# Replacements in a minibinder against a glutaredoxin-like protein

The target was a glutaredoxin-like protein from Auchenorrhyncha.

Target sequence: MEEKPKGLPRLKLYTKDPCPLCDELKEQLAPYQDRLQIVPVDITAPENSQYRKLYRYEIPVVFLEDRFVCKHRLDVSALERRLSQLEALQ

Starting binder sequence: QKSFEEKLKEFIEKVIERFKNYVYLAIRKYERNGEESFEEVLEEVMEEFAEMLAEEIAWFLEELAEQ

Modelled complex:
């Protein structure tokens, strides 16, 4: 099945490499590819220094449409609750 | 502005929380991998944790030096 670009809700994932916790969370997000636009943000990139200072001890950190969802591990219940709310507003 | 003791306490608390999450990661990897013992999986994951911790200690020390 081919995935098309859409106005899907944007999920920002603050991450770096290496980051085993981040890698696990990315794997857990794979089933959501049809419901979310997943936007990784590398906190070690020079343009992201403000996020490095905020999140260096917190990654992985997940925001959905600029609202915090979870950190360190995927909180599936929180994600589903927030995502269902956004989907209902379409 | 935070004291040294407050900064150290917060850093230690964050390290403990990440340690717990690395233990959970080891459990999940063990459940997916039938070829390794839990001890082998845990050792690999804890090596990764140690590498991450070394980086964070360096960052924490840099933060202290900026005072």
């Amino acid at each position: 099945m081919e995935e098309k670009p859409k106005g899907l809700p944007r999920l920002k994932l603050y991450t770096k490499d290496p980051c085993p916790l981040c890698d696990e969370l990315k794997e857990q997000l794979a089933p959501y590819q049809d419901r979310l636009q997943i936007v990784p943000v590398d906190i070690t990139a020079p343009e992201n220094s403000q996020y490095r200072k905020l999140y260096r001890y917190e990654i992985p950190v997940v925001f959905l449409e600029d609202r915090f969802v979870c950190k360190h591990r995927l909180d599936v219940s929180a994600l589903e609750r927030r995502l269902s709310q956004l989907e209902a507003l379409q | 502005q935070k004291s040294f003791e407050e900064k150290l306490k917060e850093f230690i608390e964050k390290v403990i929380e990440r340690f717990k999450n690395y233990v959970y990661l080891a459990i999940r990897k063990y459940e997916r991998n039938g070829e390794e013992s839990f001890e082998e999986v845990l050792e690999e994951v804890m090596e990764e944790f140690a590498e991450m911790l070394a980086e964070e200690i360096a960052w924490f020390l840099e933060e202290l030096a900026e005072q």

All structures and outcomes were computed rather than measured, so every effect on binding is a prediction.

## E to D at position 48, E to S at position 55

In the starting binder, E48 rested against target P20 and E55 formed a salt bridge with target K16. The mutant ranked far lower than this baseline and could not be placed reliably on the target. The shorter side chains may have failed to reach their partners.

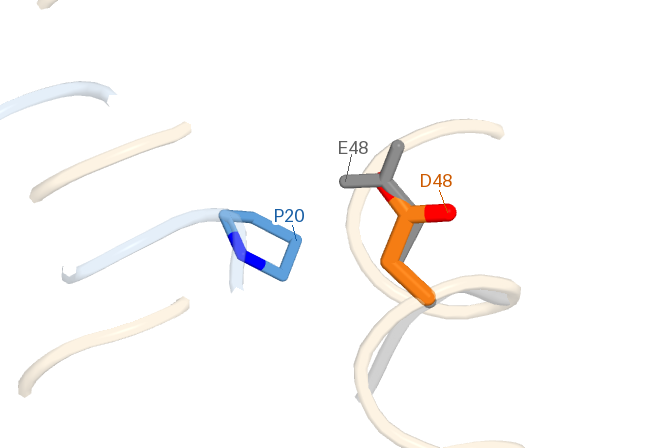
E to D at position 48 near target P20, with the old side chain gray, the new one orange and target residues blue. In every panel, a dashed line is a polar contact in that particular model; only those that persist from model to model count as bonds in the text.

## E to H at position 56, E to D at position 66

Binder E56 lay against target Y57, while E66 had no lasting contact. This mutant ranked far higher and became the baseline. H56 still touched target Y57, and D66 stayed free. Binder E63 gained packing and a hydrogen bond with that tyrosine, and E62 paired with target R56. A largely neutral ring probably suited the aromatic neighbor better than a carboxylate, although neither replacement was tested alone.

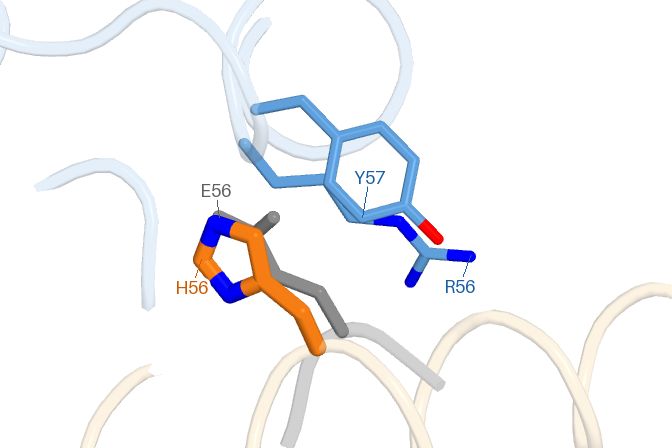
E to H at position 56, with target R56 and Y57.

## N to S at position 21, R to A at 28, E to Q at 55, E to D at 63

Binder N21 touched target L21 and H72 and hydrogen-bonded to target R73. R28, E55 and E63 formed salt bridges with target E24, K16 and R56, respectively. The replacements ranked worse. S21 lacked the hydrogen bond, A28 and Q55 lacked the bridges, and D63 kept target R56 but lost target Y57. The thinner polar network plausibly explained the decline.

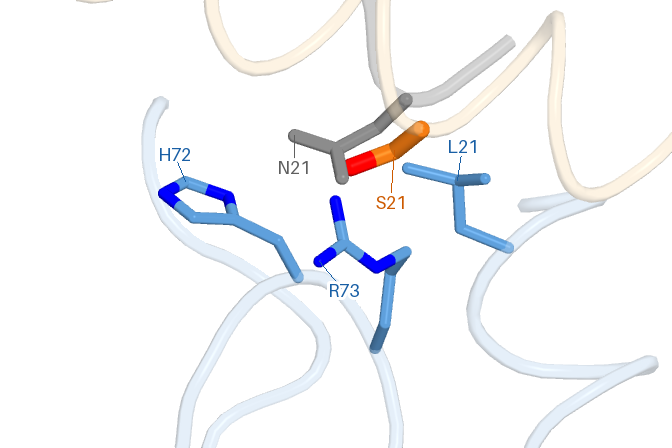
N to S at position 21, with target L21, H72 and R73.

## E to Q at position 6, Y to F at 24, W to Y at 59, E to D at 63

Binder E6 had no steady partner, Y24 touched target R73, and W59 and E63 both met target R56 and Y57, with W59 also reaching target K16. The combination ranked better and was carried forward. F24 kept its packing, Y59 added a backbone hydrogen bond with target R56, D63 retained its polar contacts, and D66 paired with target K53. The smaller ring at 59 may have helped the second helix settle.

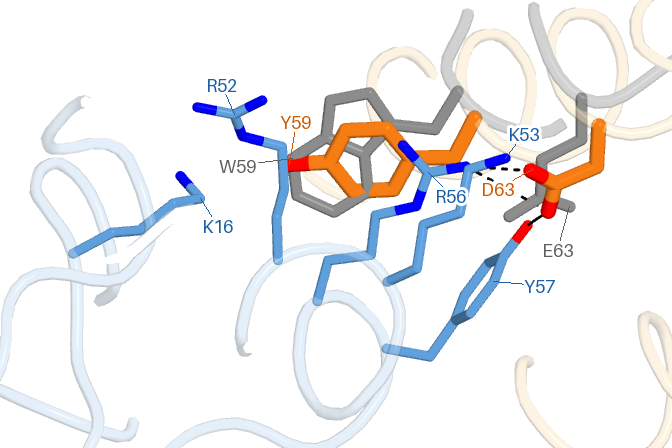
W to Y at position 59 and E to D at 63, with target K53, R56 and Y57.

## K to R at position 14, V to S at 15, R to A at 28, H to N at 56

Binder K14 and H56 touched target Y57, K14 and R28 bridged to target E58 and E24, and V15 lay outside the interface. The mutant ranked far worse. R14 and N56 still met the tyrosine, but those bridges and the backbone bond of Y59 disappeared. Serine, a poor helix former, may also have destabilized the binder.

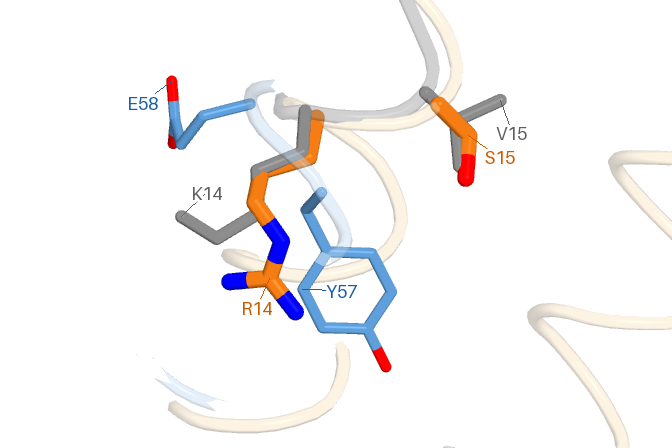
K to R at position 14 and V to S at 15, with target Y57 and E58.

## R to K at position 18, L to A at 25, E to K at 62, D to E at 63

Binder R18 hydrogen-bonded to the backbone of target Y57 and I59, L25 covered target P20, L21 and E24, and E62 and D63 paired with target R56. The result ranked far lower, with no dependable binding geometry. Lost nonpolar bulk at 25 and a positive charge near target R56 were possible causes.

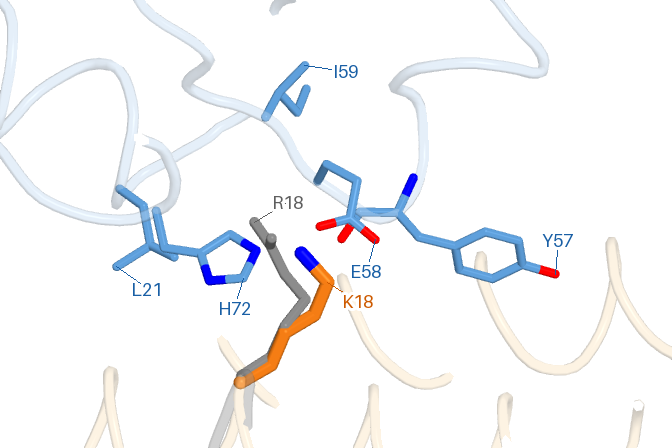
R to K at position 18, overlaid on the baseline pose, with target Y57, E58 and I59.

## E to G at position 13, R to A at 28, K to R at 29, E to G at 35

Of these binder residues, only R28 engaged the target, through a salt bridge with target E24. Ranking higher, this mutant became the baseline. A28 and R29 merely grazed target E24 and P20, respectively, while K14 lost its bridge to target E58 and N21 its hydrogen bond to target H72. The contacts did not explain the gain, but the R28 bridge was evidently dispensable here.

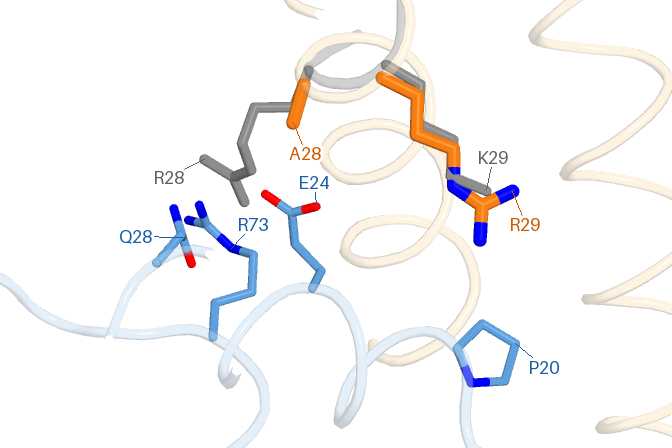
R to A at position 28 and K to R at 29, with target P20, E24, Q28 and R73.

## E to A at position 5, E to K at 17, F to Y at 24, H to N at 56

Binder E5 was free of the target, E17 brushed target H72, and F24 and H56 leaned on target R73 and Y57. The mutant ranked lower. Y24 and N56 kept those partners, while K17 lay against target H72 and near target K71. Repulsion between the lysines may have contributed, as may losing the ring at 56.

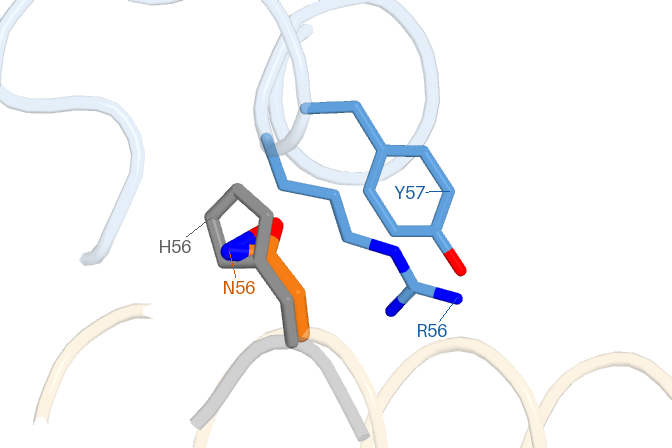
H to N at position 56, with target R56 and Y57.

## F to S at position 24, L to I at 25, E to I at 55, F to L at 60

Binder F24 touched target R73, L25 covered the patch around target L21, E55 paired with target K16, and F60 shared a backbone hydrogen bond with target Y57. This set ranked far worse and gave no trustworthy complex. Removing aromatic surface and a charge partner together probably loosened both helices' hold.

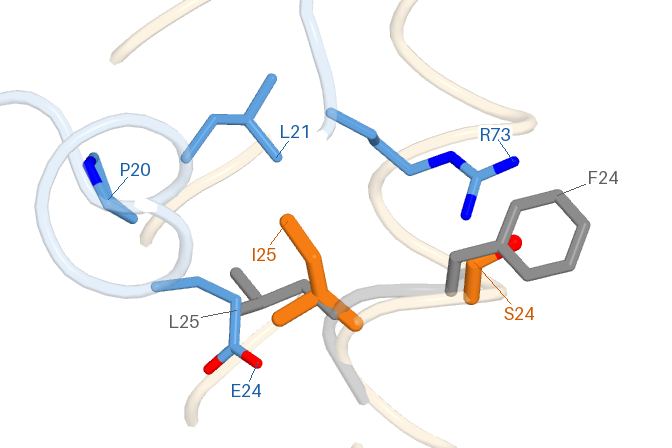
L to I at position 25 and F to S at 24, overlaid on the baseline pose, with target P20, L21, E24 and R73.

## L to I at position 25, E to Q at 48, H to Y at 56, Y to M at 59

Binder L25 and E48 shared target P20, while H56 and Y59 shared target Y57. The mutant ranked much lower. Although Y56 hydrogen-bonded to the backbone of target Y57, D63 lost its bond to that residue, E62 released target R56, and I25 no longer reached target E24. Isoleucine, branched close to the backbone, may have fitted poorly, but its effect was not isolated.

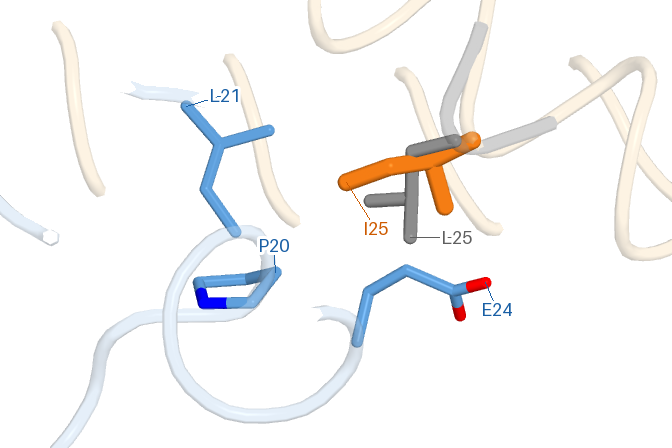
L to I at position 25, with target P20, L21 and E24.

## F to Y at position 11, L to I at 25, R to M at 32, D to A at 63

Binder F11 touched target Y57, L25 sat over target P20 and L21, and R32 and D63 bridged to target E24 and R56. These replacements ranked far lower, leaving the binder's placement uncertain. Neutral side chains at 32 and 63 presumably removed anchors at opposite ends of the interface.

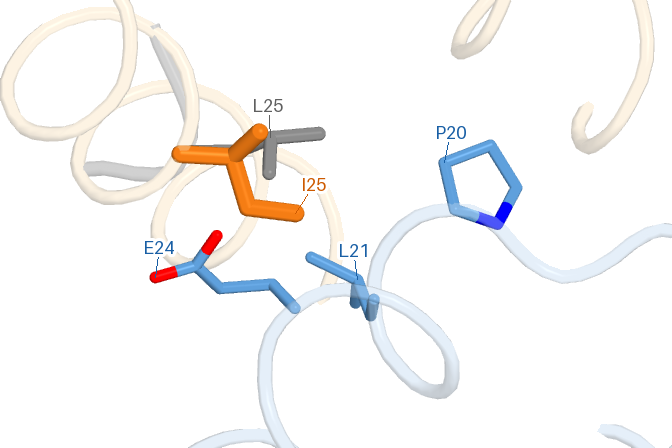
L to I at position 25, overlaid on the baseline pose, with target P20, L21 and E24.

## E to G at position 17, R to K at 18, F to L at 24, R to M at 32

Binder E17 skimmed target H72, R18 bonded to the backbone of target I59, F24 met target R73, and R32 paired with target E24. The mutant ranked far worse, and no reliable arrangement emerged. Glycine may have loosened the first helix while the other replacements weakened its contacts.

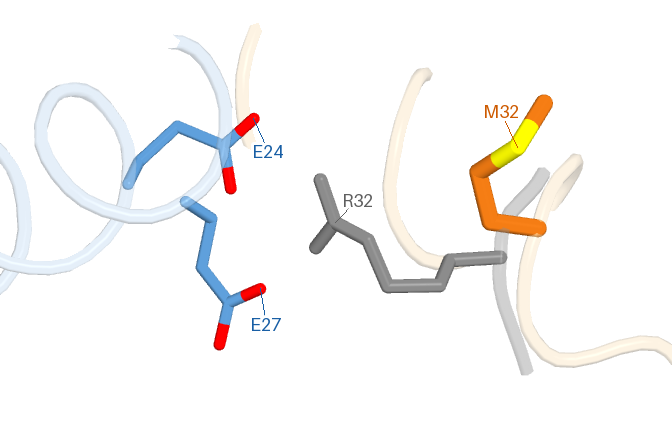
R to M at position 32, overlaid on the baseline pose, with target E24 and E27.

## F to Y at position 11, R to A at 18, F to Y at 60, E to D at 62

Binder F11 and F60 contacted target Y57, R18 engaged target L21 and I59, and E62 paired with target R56. The combination ranked lower. Both new tyrosines preserved their contacts, D62 added a bridge to target K53, and K14 regained target E58, but A18 had no steady partner. The extra charge pairs apparently could not offset losing the arginine.

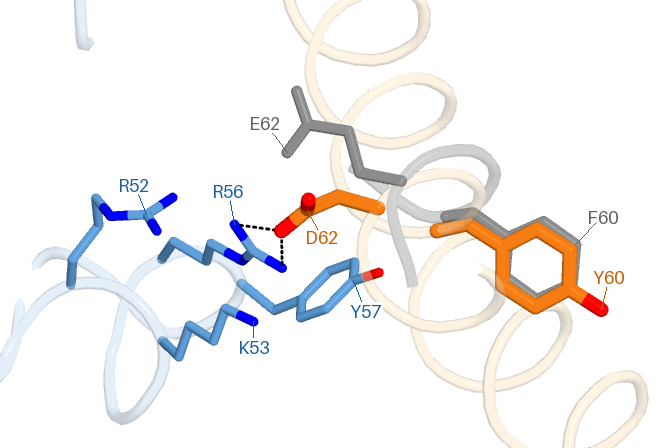
E to D at position 62 and F to Y at 60, with target R52, K53, R56 and Y57.

## L to F at position 25, E to R at position 48

Both binder residues touched target P20, and L25 also met target L21 and E24. The pair ranked much worse. F25 and R48 stayed on the proline and N21 regained its bond to target H72, but F25 missed target L21. The ring may have been the wrong shape, or the charge reversal may have been costly.

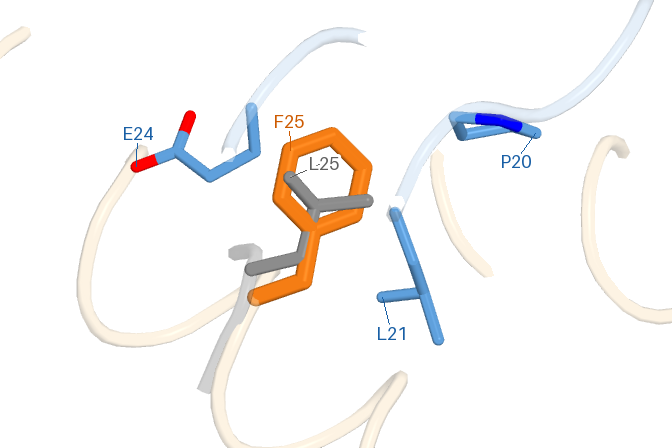
L to F at position 25, with target P20, L21 and E24.

## K to I at position 20, E to A at position 43

Neither binder residue made steady contact with the target. The mutant ranked about level with the baseline, which was retained. I20 and A43 also stayed clear of the interface, probably explaining the indifference, although N21 recovered its hydrogen bond to target H72.

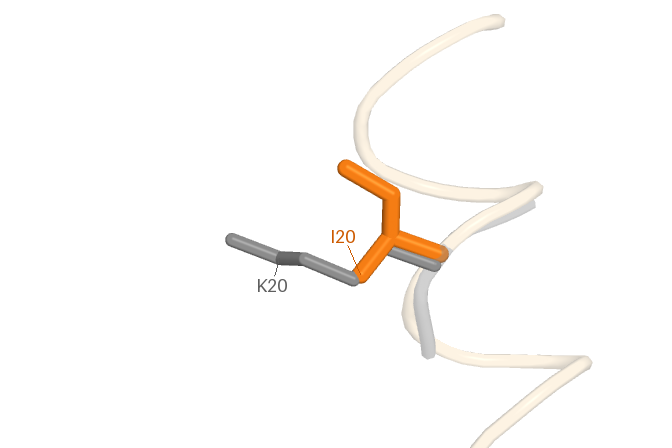
K to I at position 20, with no target residue close enough to draw.

## F to L at position 24, E to R at 31, M to D at 52, A to K at 54

Binder F24 rested on target R73; the other three had no lasting target contact. This mutant ranked worse. L24 kept the same partner and the rest gained none, so the contacts offered no clear explanation. Losing an aromatic face against the arginine, or disturbing the binder's fold with D52, could have mattered.

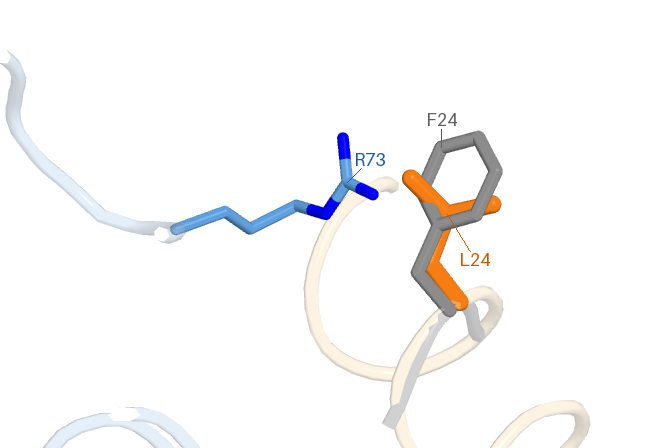
F to L at position 24, with target R73.

## E to A at position 17, F to L at 24, A to R at 28, R to E at 32

Binder E17 and A28 lightly touched target H72 and E24, F24 met target R73, and R32 bridged to target E24. The replacements ranked far lower and yielded no dependable pose. E32 may have repelled target E24 and E27, and restoring R28 did not rescue the combination.

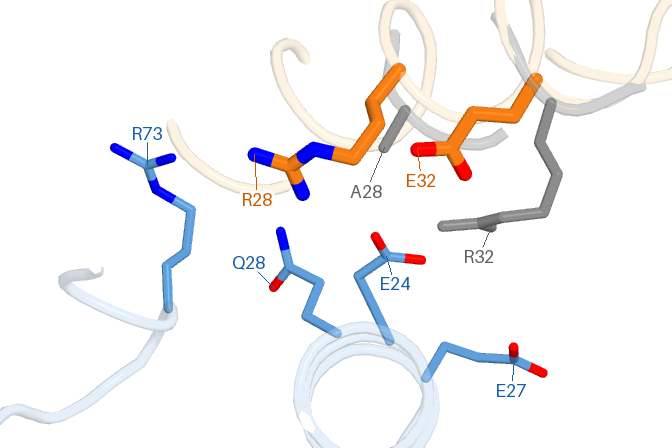
R to E at position 32 and A to R at 28, overlaid on the baseline pose, with target E24, E27, Q28 and R73.

## R to I at position 18, E to D at 55, Y to F at 59, D to E at 66

Binder R18 bonded to the backbone of target I59, E55 paired with target K16, Y59 lay against target R56 and Y57, and D66 grazed target K53. The mutant ranked far worse. I18 touched only target Y57, D55 lost its bridge, and E62 and D63 lost theirs to target R56. These losses probably outweighed the gains, which included F59 and E66 engaging target K53.

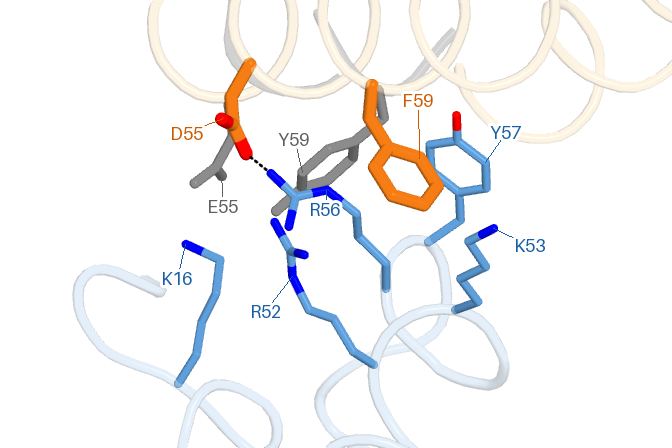
Y to F at position 59 and E to D at 55, with target K16, K53, R56 and Y57.

## The final design and the target's preferences

The best design came from the seventh mutant and included the replacements of the second and fourth. It ranked far higher than the start, with a confidently predicted interface.

Final binder sequence: QKSFEQKLKEFIGKVIERFKNYVFLAIARYERNGGESFEEVLEEVMEEFAEMLAEHIAYFLEDLADQ

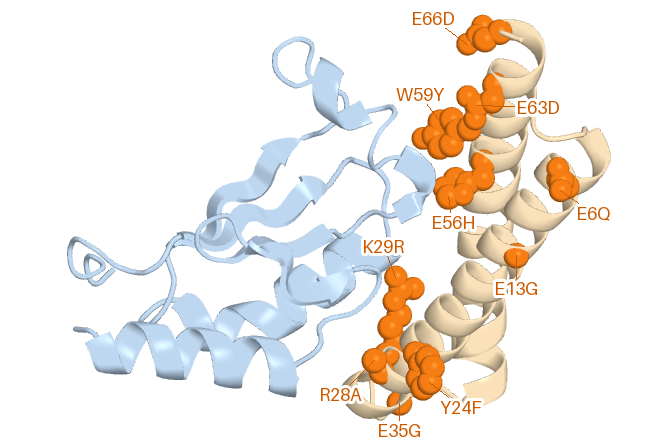
The final complex, with the target pale blue, the binder pale orange and side chains that differ from the start as orange spheres.

The predictions favored surrounding target Y57 with binder F11, K14, H56, Y59 and F60, a mostly aromatic group, and covering nonpolar target P20 and L21 with Y22 and L25, with E48 also on the proline. Binder R18 supplied a hydrogen bond to the target backbone, while N21 and F24 held target R73. Complementary charges completed the interface: R32 for target E24, a full-length glutamate at 55 for target K16, and acids at 62 and 63 for target R56.

The predictions disfavored every mutant that replaced binder R18, L25, R32, E48 or E55, even conservatively, and every one that abandoned F24 or H56. Because replacements always came in groups, these preferences were inferred from recurring patterns. Added salt bridges did not reliably raise the ranking; preserving the reach and shape of these side chains appeared to matter more.